Nanobody substitutions against a HigA antitoxin

The target is a HigA family addiction module antitoxin from Bilophila, possibly a single domain of the protein.

Target sequence: MRVRTHPGEILLKEFLKPMYITPHALAIALGVPATSIADIVHQRRAATADTAAQLSRYFGTKPDFWLNLQSAHDISAAERDKAAEL

Starting nanobody (124 residues): QVKLEESGGGSVQTGGSLRLTCAASGRTFSTLLMGWFRQAPGKEREFVSGINWNGIPLGYADSVKGRFTISRDNAKNTVDLQMNSLKPEDTAIYYCAAWRASVSPARIGDSGYWGQGTQVTVSS

The site on the target comprises helical residues Glu14, Phe15, Pro18, Met19, Arg57, Tyr58, Phe59 and Phe65, and loop residues Tyr20, Ile21, Gly60, Thr61 and Lys62. Numbering is sequential along each chain and follows no antibody scheme. All structures and outcomes here are computed, and none has been tested by experiment. Each mutant is compared with the parent sequence, meaning the best design so far. Substitutions are always in the binder, whose antigen-binding loops are CDR1, CDR2 and CDR3.

1. Problem: In CDR3, Ala101 packs against target Gly60 and Thr61, Ser102 against target Phe65, and Ser104 hydrogen-bonds to target Glu14. Thr31 in CDR1 grazes target Gly60. Do isoleucine in place of Thr31, proline in place of Ala101, glycine in place of Ser102 and alanine in place of Ser104 make a weaker binder? Solution: Yes, a much weaker one is predicted, with no reliable pose. Alanine lacks serine's hydroxyl and proline restricts the backbone, so either may contribute. The parent sequence stays.

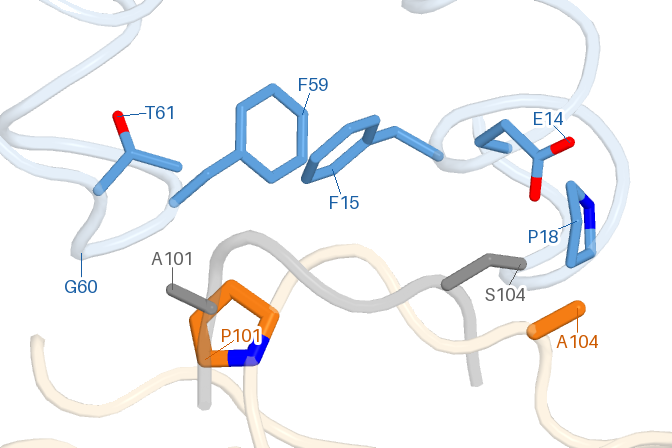
Proline in place of Ala101 and alanine in place of Ser104 near target Glu14, Gly60 and Thr61, with old side chains gray, new ones orange and target residues blue. These views use one predicted model apiece and draw its polar contacts as dashes; some don't hold up in repeat predictions, and the text doesn't count them.

2. Problem: Leu33 in CDR1 brushes target Met19 and Phe59, and Pro57 in CDR2 brushes target Tyr58. Could tyrosine in place of Leu33 and phenylalanine in place of Pro57 give a tighter hold? Solution: No, the predicted hold is far looser, and the pair is dropped. The binder's placement becomes uncertain, perhaps because the aromatic rings need more room than these positions offer.

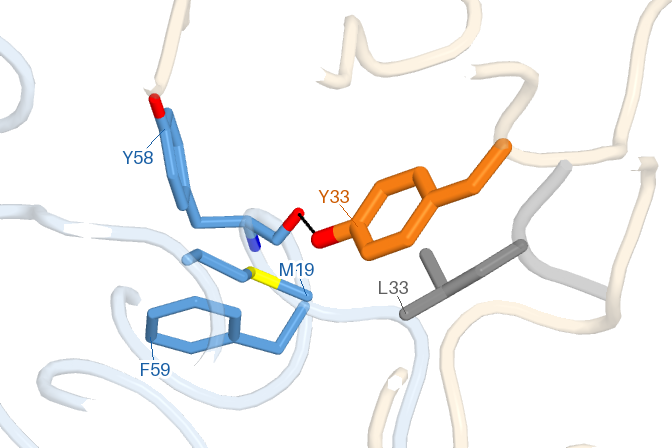
Tyrosine in place of Leu33, beside target Met19, Tyr58 and Phe59.

3. Problem: Leu58 in CDR2 rests on target Met19 and Tyr58. In CDR3, Ala101 meets target Gly60 and Thr61, Ser104 bonds to target Glu14, and Ala106 grazes target Pro18. Would valine in place of Leu58, methionine in place of Ala101, threonine in place of Ser104 and phenylalanine in place of Ala106 hurt binding? Solution: Yes, they are predicted to hurt badly, leaving no credible pose. Three larger side chains may crowd CDR3 while valine shortens CDR2's reach. None is kept.

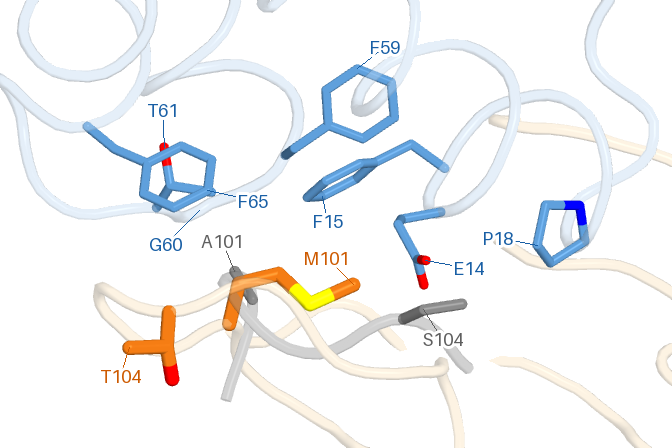
Methionine in place of Ala101 and threonine in place of Ser104, near target Glu14, Gly60 and Thr61.

4. Problem: Thr31 only skims target Gly60, while Ser102 lies against target Phe65. If the binder carried aspartate in place of Thr31 and glutamate in place of Ser102, would binding get stronger? Solution: Yes, predicted binding strengthens, and this mutant becomes the parent sequence. Glu102 packs against target Thr61 and Phe65 and hydrogen-bonds to the backbone of target Lys62, while Asp31 makes no lasting contact. Glutamate's reach is a plausible explanation, although neither substitution is tested alone.

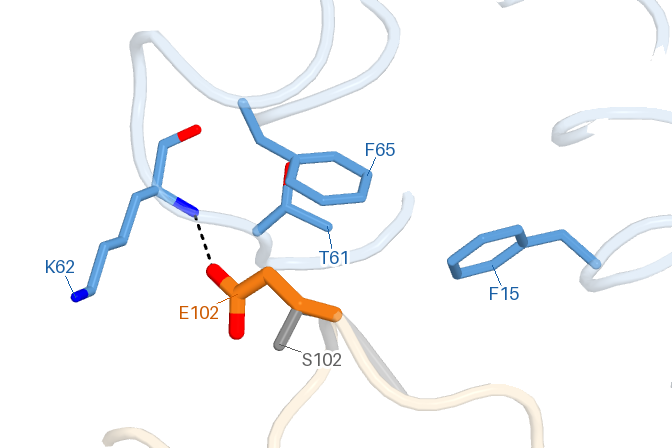
Glutamate in place of Ser102, with target Thr61, Lys62 and Phe65.

5. Problem: Gly59 in CDR2 lightly touches target Met19 and Ile21, and Ala101 sits against target Gly60 and Thr61. Do histidine in place of Gly59 and serine in place of Ala101 bring about stronger binding? Solution: No, predicted binding weakens sharply, and no dependable pose emerges. Both substitutions add bulk and polarity where space may be tight. The parent sequence stands.

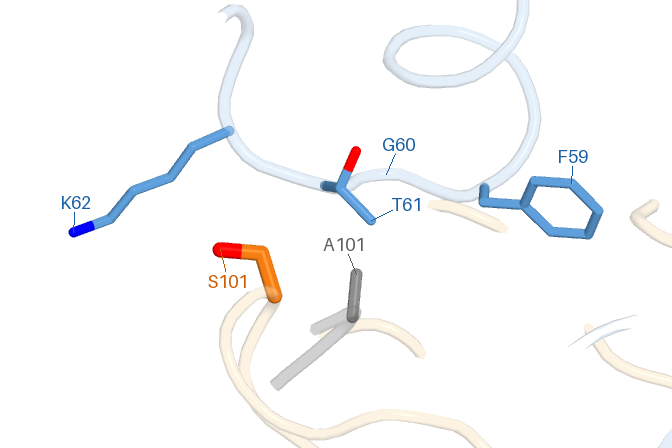
Serine in place of Ala101, near target Gly60 and Thr61.

6. Problem: Leu58 leans on target Tyr58, and Ala101 on target Gly60 and Thr61. Do arginine in place of Leu58 and valine in place of Ala101 leave binding intact? Solution: No, they severely impair predicted binding and are discarded. Without a trustworthy pose the cause is open: arginine brings charge to a largely nonpolar patch, and branched valine may not fit against the target's loop.

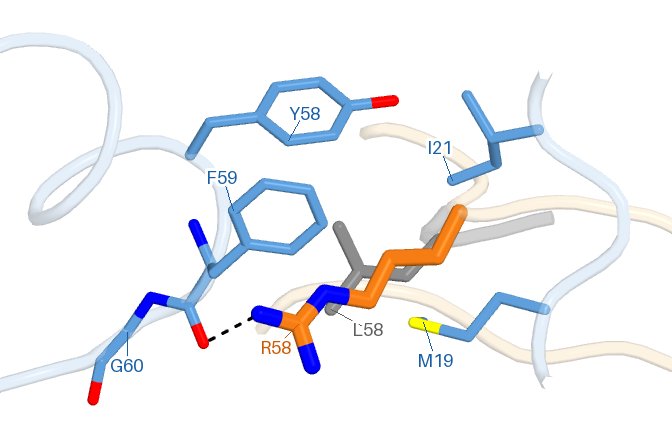
Arginine in place of Leu58, among target Met19, Ile21, Tyr58 and Phe59.

7. Problem: In CDR2, Ile56 grazes target Tyr58 and Leu58 packs against it. Do tyrosine in place of Ile56 and proline in place of Leu58 make a weaker binder? Solution: Yes, far weaker by prediction, with no convincing placement. Proline may distort the loop while removing leucine's packing, though the bulky tyrosine could also be responsible. Neither is retained.

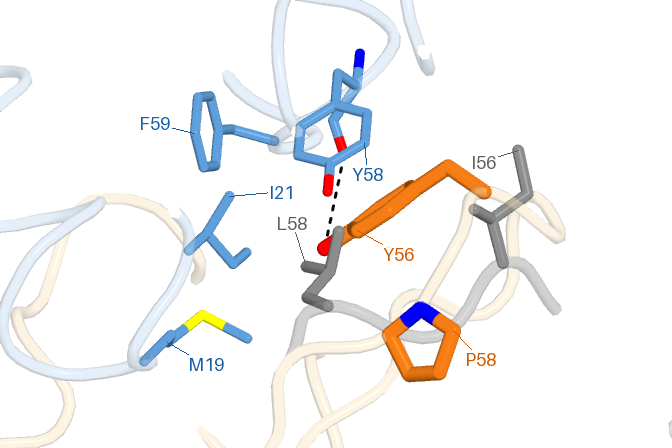
Tyrosine in place of Ile56 and proline in place of Leu58, near target Met19 and Tyr58.

8. Problem: Pro57 skims target Tyr58, while Glu102 contacts target Thr61, Phe65 and the Lys62 backbone. Could phenylalanine in place of Pro57 and serine in place of Glu102 tighten the hold? Solution: No, the computed hold is much looser and the pose unreliable, so the parent sequence remains. Serine gives up glutamate's reach, but the starting design docks with it. Suspicion therefore also falls on Phe57, shared with mutant 2.

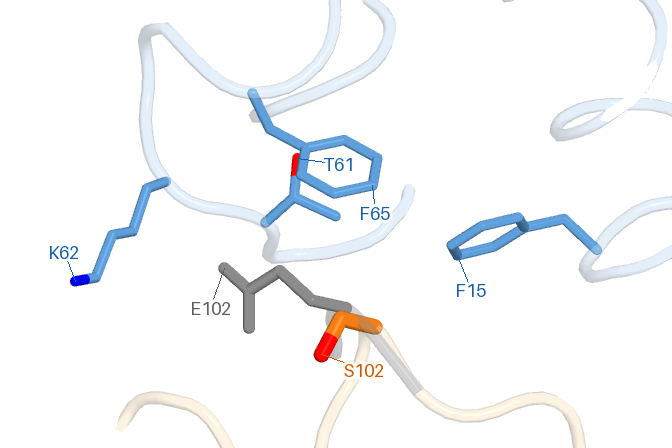
Serine in place of Glu102, beside target Thr61, Lys62 and Phe65.

9. Problem: Leu58 packs against target Tyr58, and Ser104 hydrogen-bonds to both the side chain and backbone of target Glu14. Would histidine in place of Leu58 and threonine in place of Ser104 hurt how the binder sticks? Solution: Yes, they are predicted to hurt, and are not kept. His58 meets target Tyr58 and Phe59. Thr104 packs against target Glu14 and Phe15 and still bonds to Glu14, though no longer to its backbone. The pose shifts: framework Phe47 and Ala61 leave target Tyr20 as framework Glu46 reaches it, and binder Asn52 switches its backbone partner from target Tyr58 to Arg57. The new contacts apparently do not repay the losses.

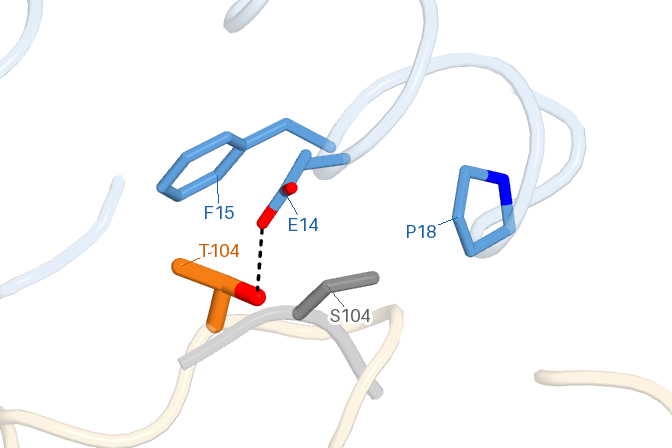
Threonine in place of Ser104, with target Glu14, Phe15 and Pro18.

10. Problem: Leu33 brushes target Met19 and Phe59, Ile56 brushes target Tyr58, Ala101 packs against target Gly60 and Thr61, and Val103 has no persistent partner. If the binder carried aspartate in place of Leu33, leucine in place of Ile56, glycine in place of Ala101 and isoleucine in place of Val103, would binding get stronger? Solution: Yes, stronger binding is predicted, making this the parent sequence. Gly101 forms a backbone-to-backbone hydrogen bond with target Gly60, possibly because losing the methyl group allows a closer approach. Asp33 and Ile103 touch the target only lightly, and Leu56 has no steady contact. Binder Trp53 and Pro57 gain hydrogen bonds to target Arg57 and Tyr58 respectively, while binder Pro105 leaves target Pro18. Credit cannot go to any one substitution.

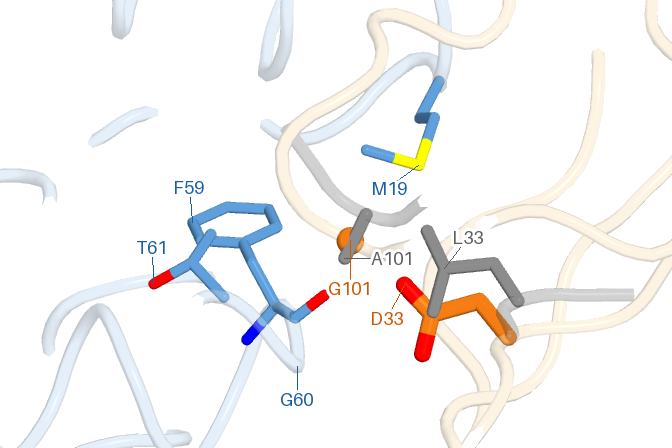
Glycine in place of Ala101 and aspartate in place of Leu33, near target Phe59, Gly60 and Thr61.

11. Problem: Leu58 rests on target Met19 and Tyr58. In CDR3, Glu102 engages target Thr61, Lys62 and Phe65, Pro105 meets target Met19, and Arg107 forms a salt bridge with target Glu14. Do asparagine in place of Leu58, aspartate in place of Glu102, arginine in place of Pro105 and lysine in place of Arg107 bring about stronger binding? Solution: No, modelled binding falls steeply, without a secure pose. Aspartate and lysine preserve charge but alter reach, and the other two replace nonpolar packing with polar groups; any could matter. All are dropped.

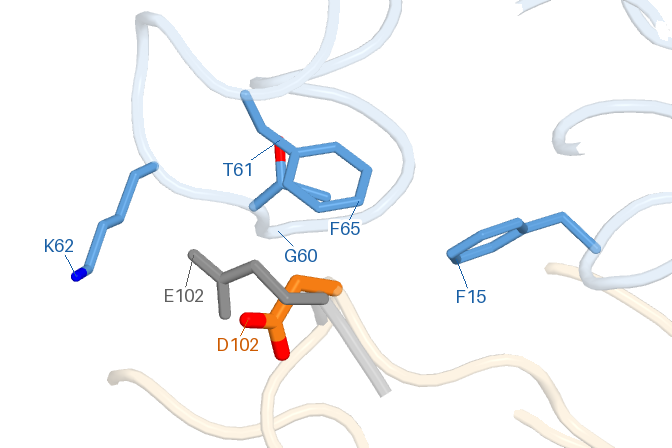
Aspartate in place of Glu102, laid onto the parent's pose near target Thr61, Lys62 and Phe65.

12. Problem: Leu58 still covers target Met19 and Tyr58, and Glu102 bonds to the target's Lys62 backbone beside Thr61 and Phe65. Do asparagine in place of Leu58 and tryptophan in place of Glu102 leave binding intact? Solution: No, predicted binding is greatly impaired and the placement is uncertain. Tryptophan cannot accept a hydrogen bond as glutamate does, but Asn58, shared with mutant 11, might explain both results. The parent sequence stays.

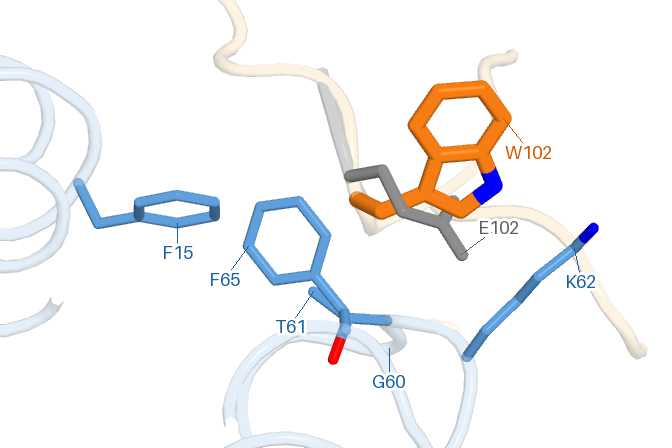
Tryptophan in place of Glu102, beside target Thr61, Lys62 and Phe65.

13. Problem: Asp33 grazes target Phe59 and Gly60, while Trp53 in CDR2 packs against target Arg57 and bonds to its backbone. Do asparagine in place of Asp33 and glutamine in place of Trp53 make a weaker binder? Solution: No, a stronger one is predicted, and it becomes the parent sequence. Asn33 hydrogen-bonds to the backbone of target Phe59. Gln53 merely brushes target Gly60, and binder Ser104 loses its bond to the side chain of target Glu14. Unlike aspartate, asparagine can donate a hydrogen bond to a backbone carbonyl, which may outweigh the losses, though the pair's effects are not separated.

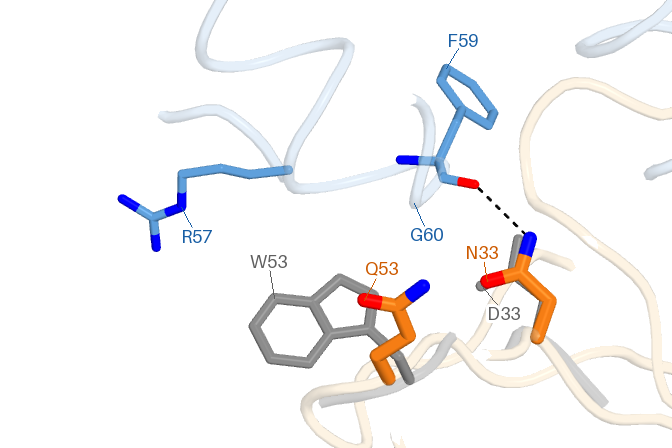
Asparagine in place of Asp33 and glutamine in place of Trp53, with target Arg57, Phe59 and Gly60.

14. Problem: Asn33 and Ser104 bond to the target's backbone at Phe59 and Glu14 respectively. Leu58 packs against target Met19, Tyr58 and Phe59, and Gly101 skims target Phe15 and residues 59 to 61. Could phenylalanine in place of Asn33, glutamine in place of Leu58, valine in place of Gly101 and valine in place of Ser104 give a tighter hold? Solution: No, a far looser hold is predicted, with no dependable pose. Two hydrogen-bonding side chains disappear, a nonpolar contact turns polar, and Val101 may crowd the loop. None carries forward.

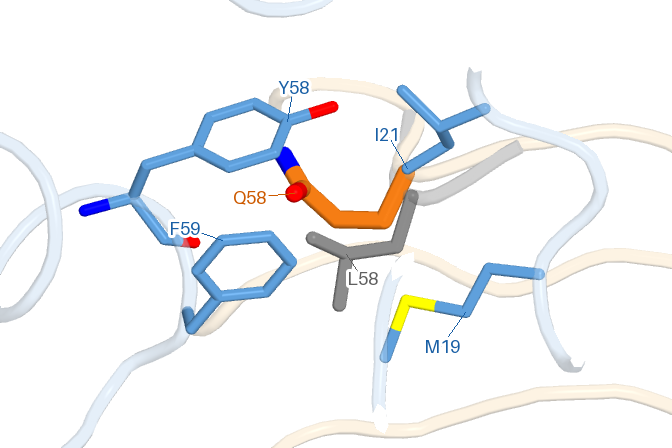
Glutamine in place of Leu58, laid onto the parent's pose among target Met19, Tyr58 and Phe59.

15. Problem: Leu58 spans target Met19, Tyr58 and Phe59, and neighboring Gly59 grazes target Met19 and Ile21. Would valine in place of Leu58 and glutamate in place of Gly59 hurt binding? Solution: Yes, they are predicted to hurt considerably and are set aside. Val58 packs against target Phe59 and bonds through its backbone to target Tyr58, but misses Met19. Glu59 lies against target Ile21 and Tyr58. Binder Ser104 and Pro105 gain contacts, yet as in mutant 9, Phe47 leaves target Tyr20 and Asn52 switches to target Arg57. Shorter packing and a charge beside nonpolar residues may unsettle the fit.

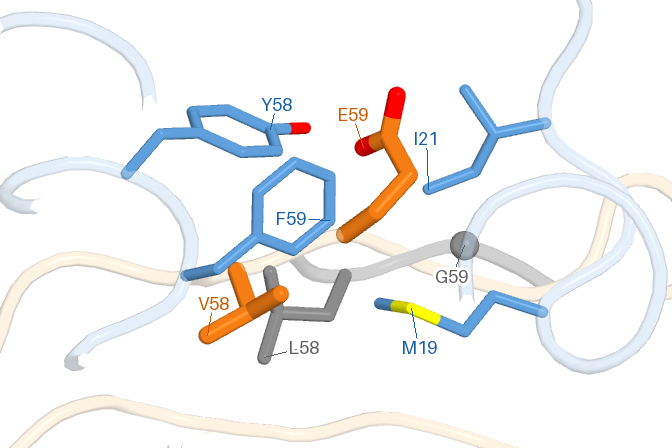
Valine in place of Leu58 and glutamate in place of Gly59, near target Met19, Ile21, Tyr58 and Phe59.

16. Problem: Asn33 bonds to the target's Phe59 backbone, Leu58 packs against target Met19, Tyr58 and Phe59, and Gly101 and Ile103 both brush target Phe15. If the binder carried aspartate in place of Asn33, phenylalanine in place of Leu58, alanine in place of Gly101 and leucine in place of Ile103, would binding get stronger? Solution: No, it is expected to weaken greatly, with no reliable pose, so the parent sequence stands. Asp33 and Ala101 each occur in earlier parents, which suggests that Phe58, Leu103 or the combination fits poorly.

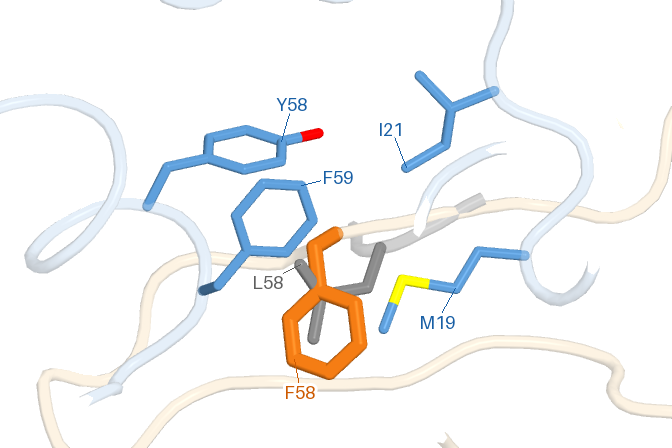
Phenylalanine in place of Leu58, among target Met19, Ile21, Tyr58 and Phe59.

The best design overall is mutant 13, which has a confidently modelled interface and is predicted to bind far better than the start. It carries Asp31, Asn33, Gln53, Leu56, Gly101, Glu102 and Ile103.

Final sequence: QVKLEESGGGSVQTGGSLRLTCAASGRTFSDLNMGWFRQAPGKEREFVSGINQNGLPLGYADSVKGRFTISRDNAKNTVDLQMNSLKPEDTAIYYCAAWRGEISPARIGDSGYWGQGTQVTVSS

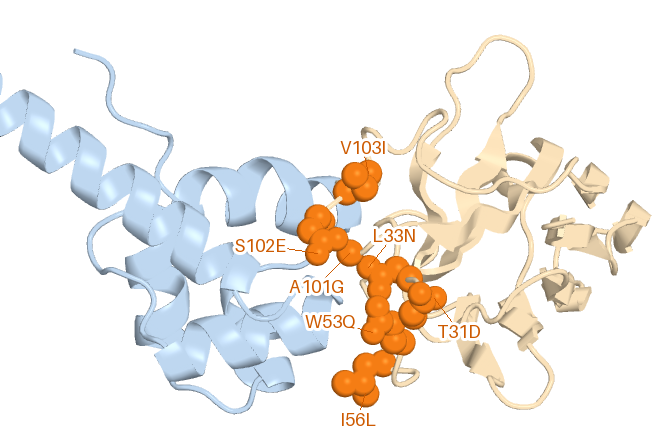
The final complex, with the target pale blue, the binder pale orange and side chains that differ from the start as orange spheres.

Against this target, the predictions favor nonpolar packing surrounded by hydrogen bonds to the target's backbone. Binder Leu58 covers target Met19, Tyr58 and Phe59, and every mutant replacing it fares worse, although none changes it alone. Framework Phe47, Ala61 and Asp62 pack around target Tyr20, while binder Pro105 and Ala106 meet target Pro18. Polar side chains of suitable length are favored at binder Asn33, Asn52, Glu102 and Ser104, which reach the target's backbone at Phe59, Tyr58, Lys62 and Glu14 respectively. Binder Arg107 supplies a positive partner for target Glu14.

The predictions also favor keeping Pro57, glycine at binder position 59, and glycine or alanine at 101. They disfavor mutants with aromatic rings at 33 or 57, anything larger than alanine at 101, or a replacement for Ser104. Because substitutions always come in groups, these preferences are inferences about each position.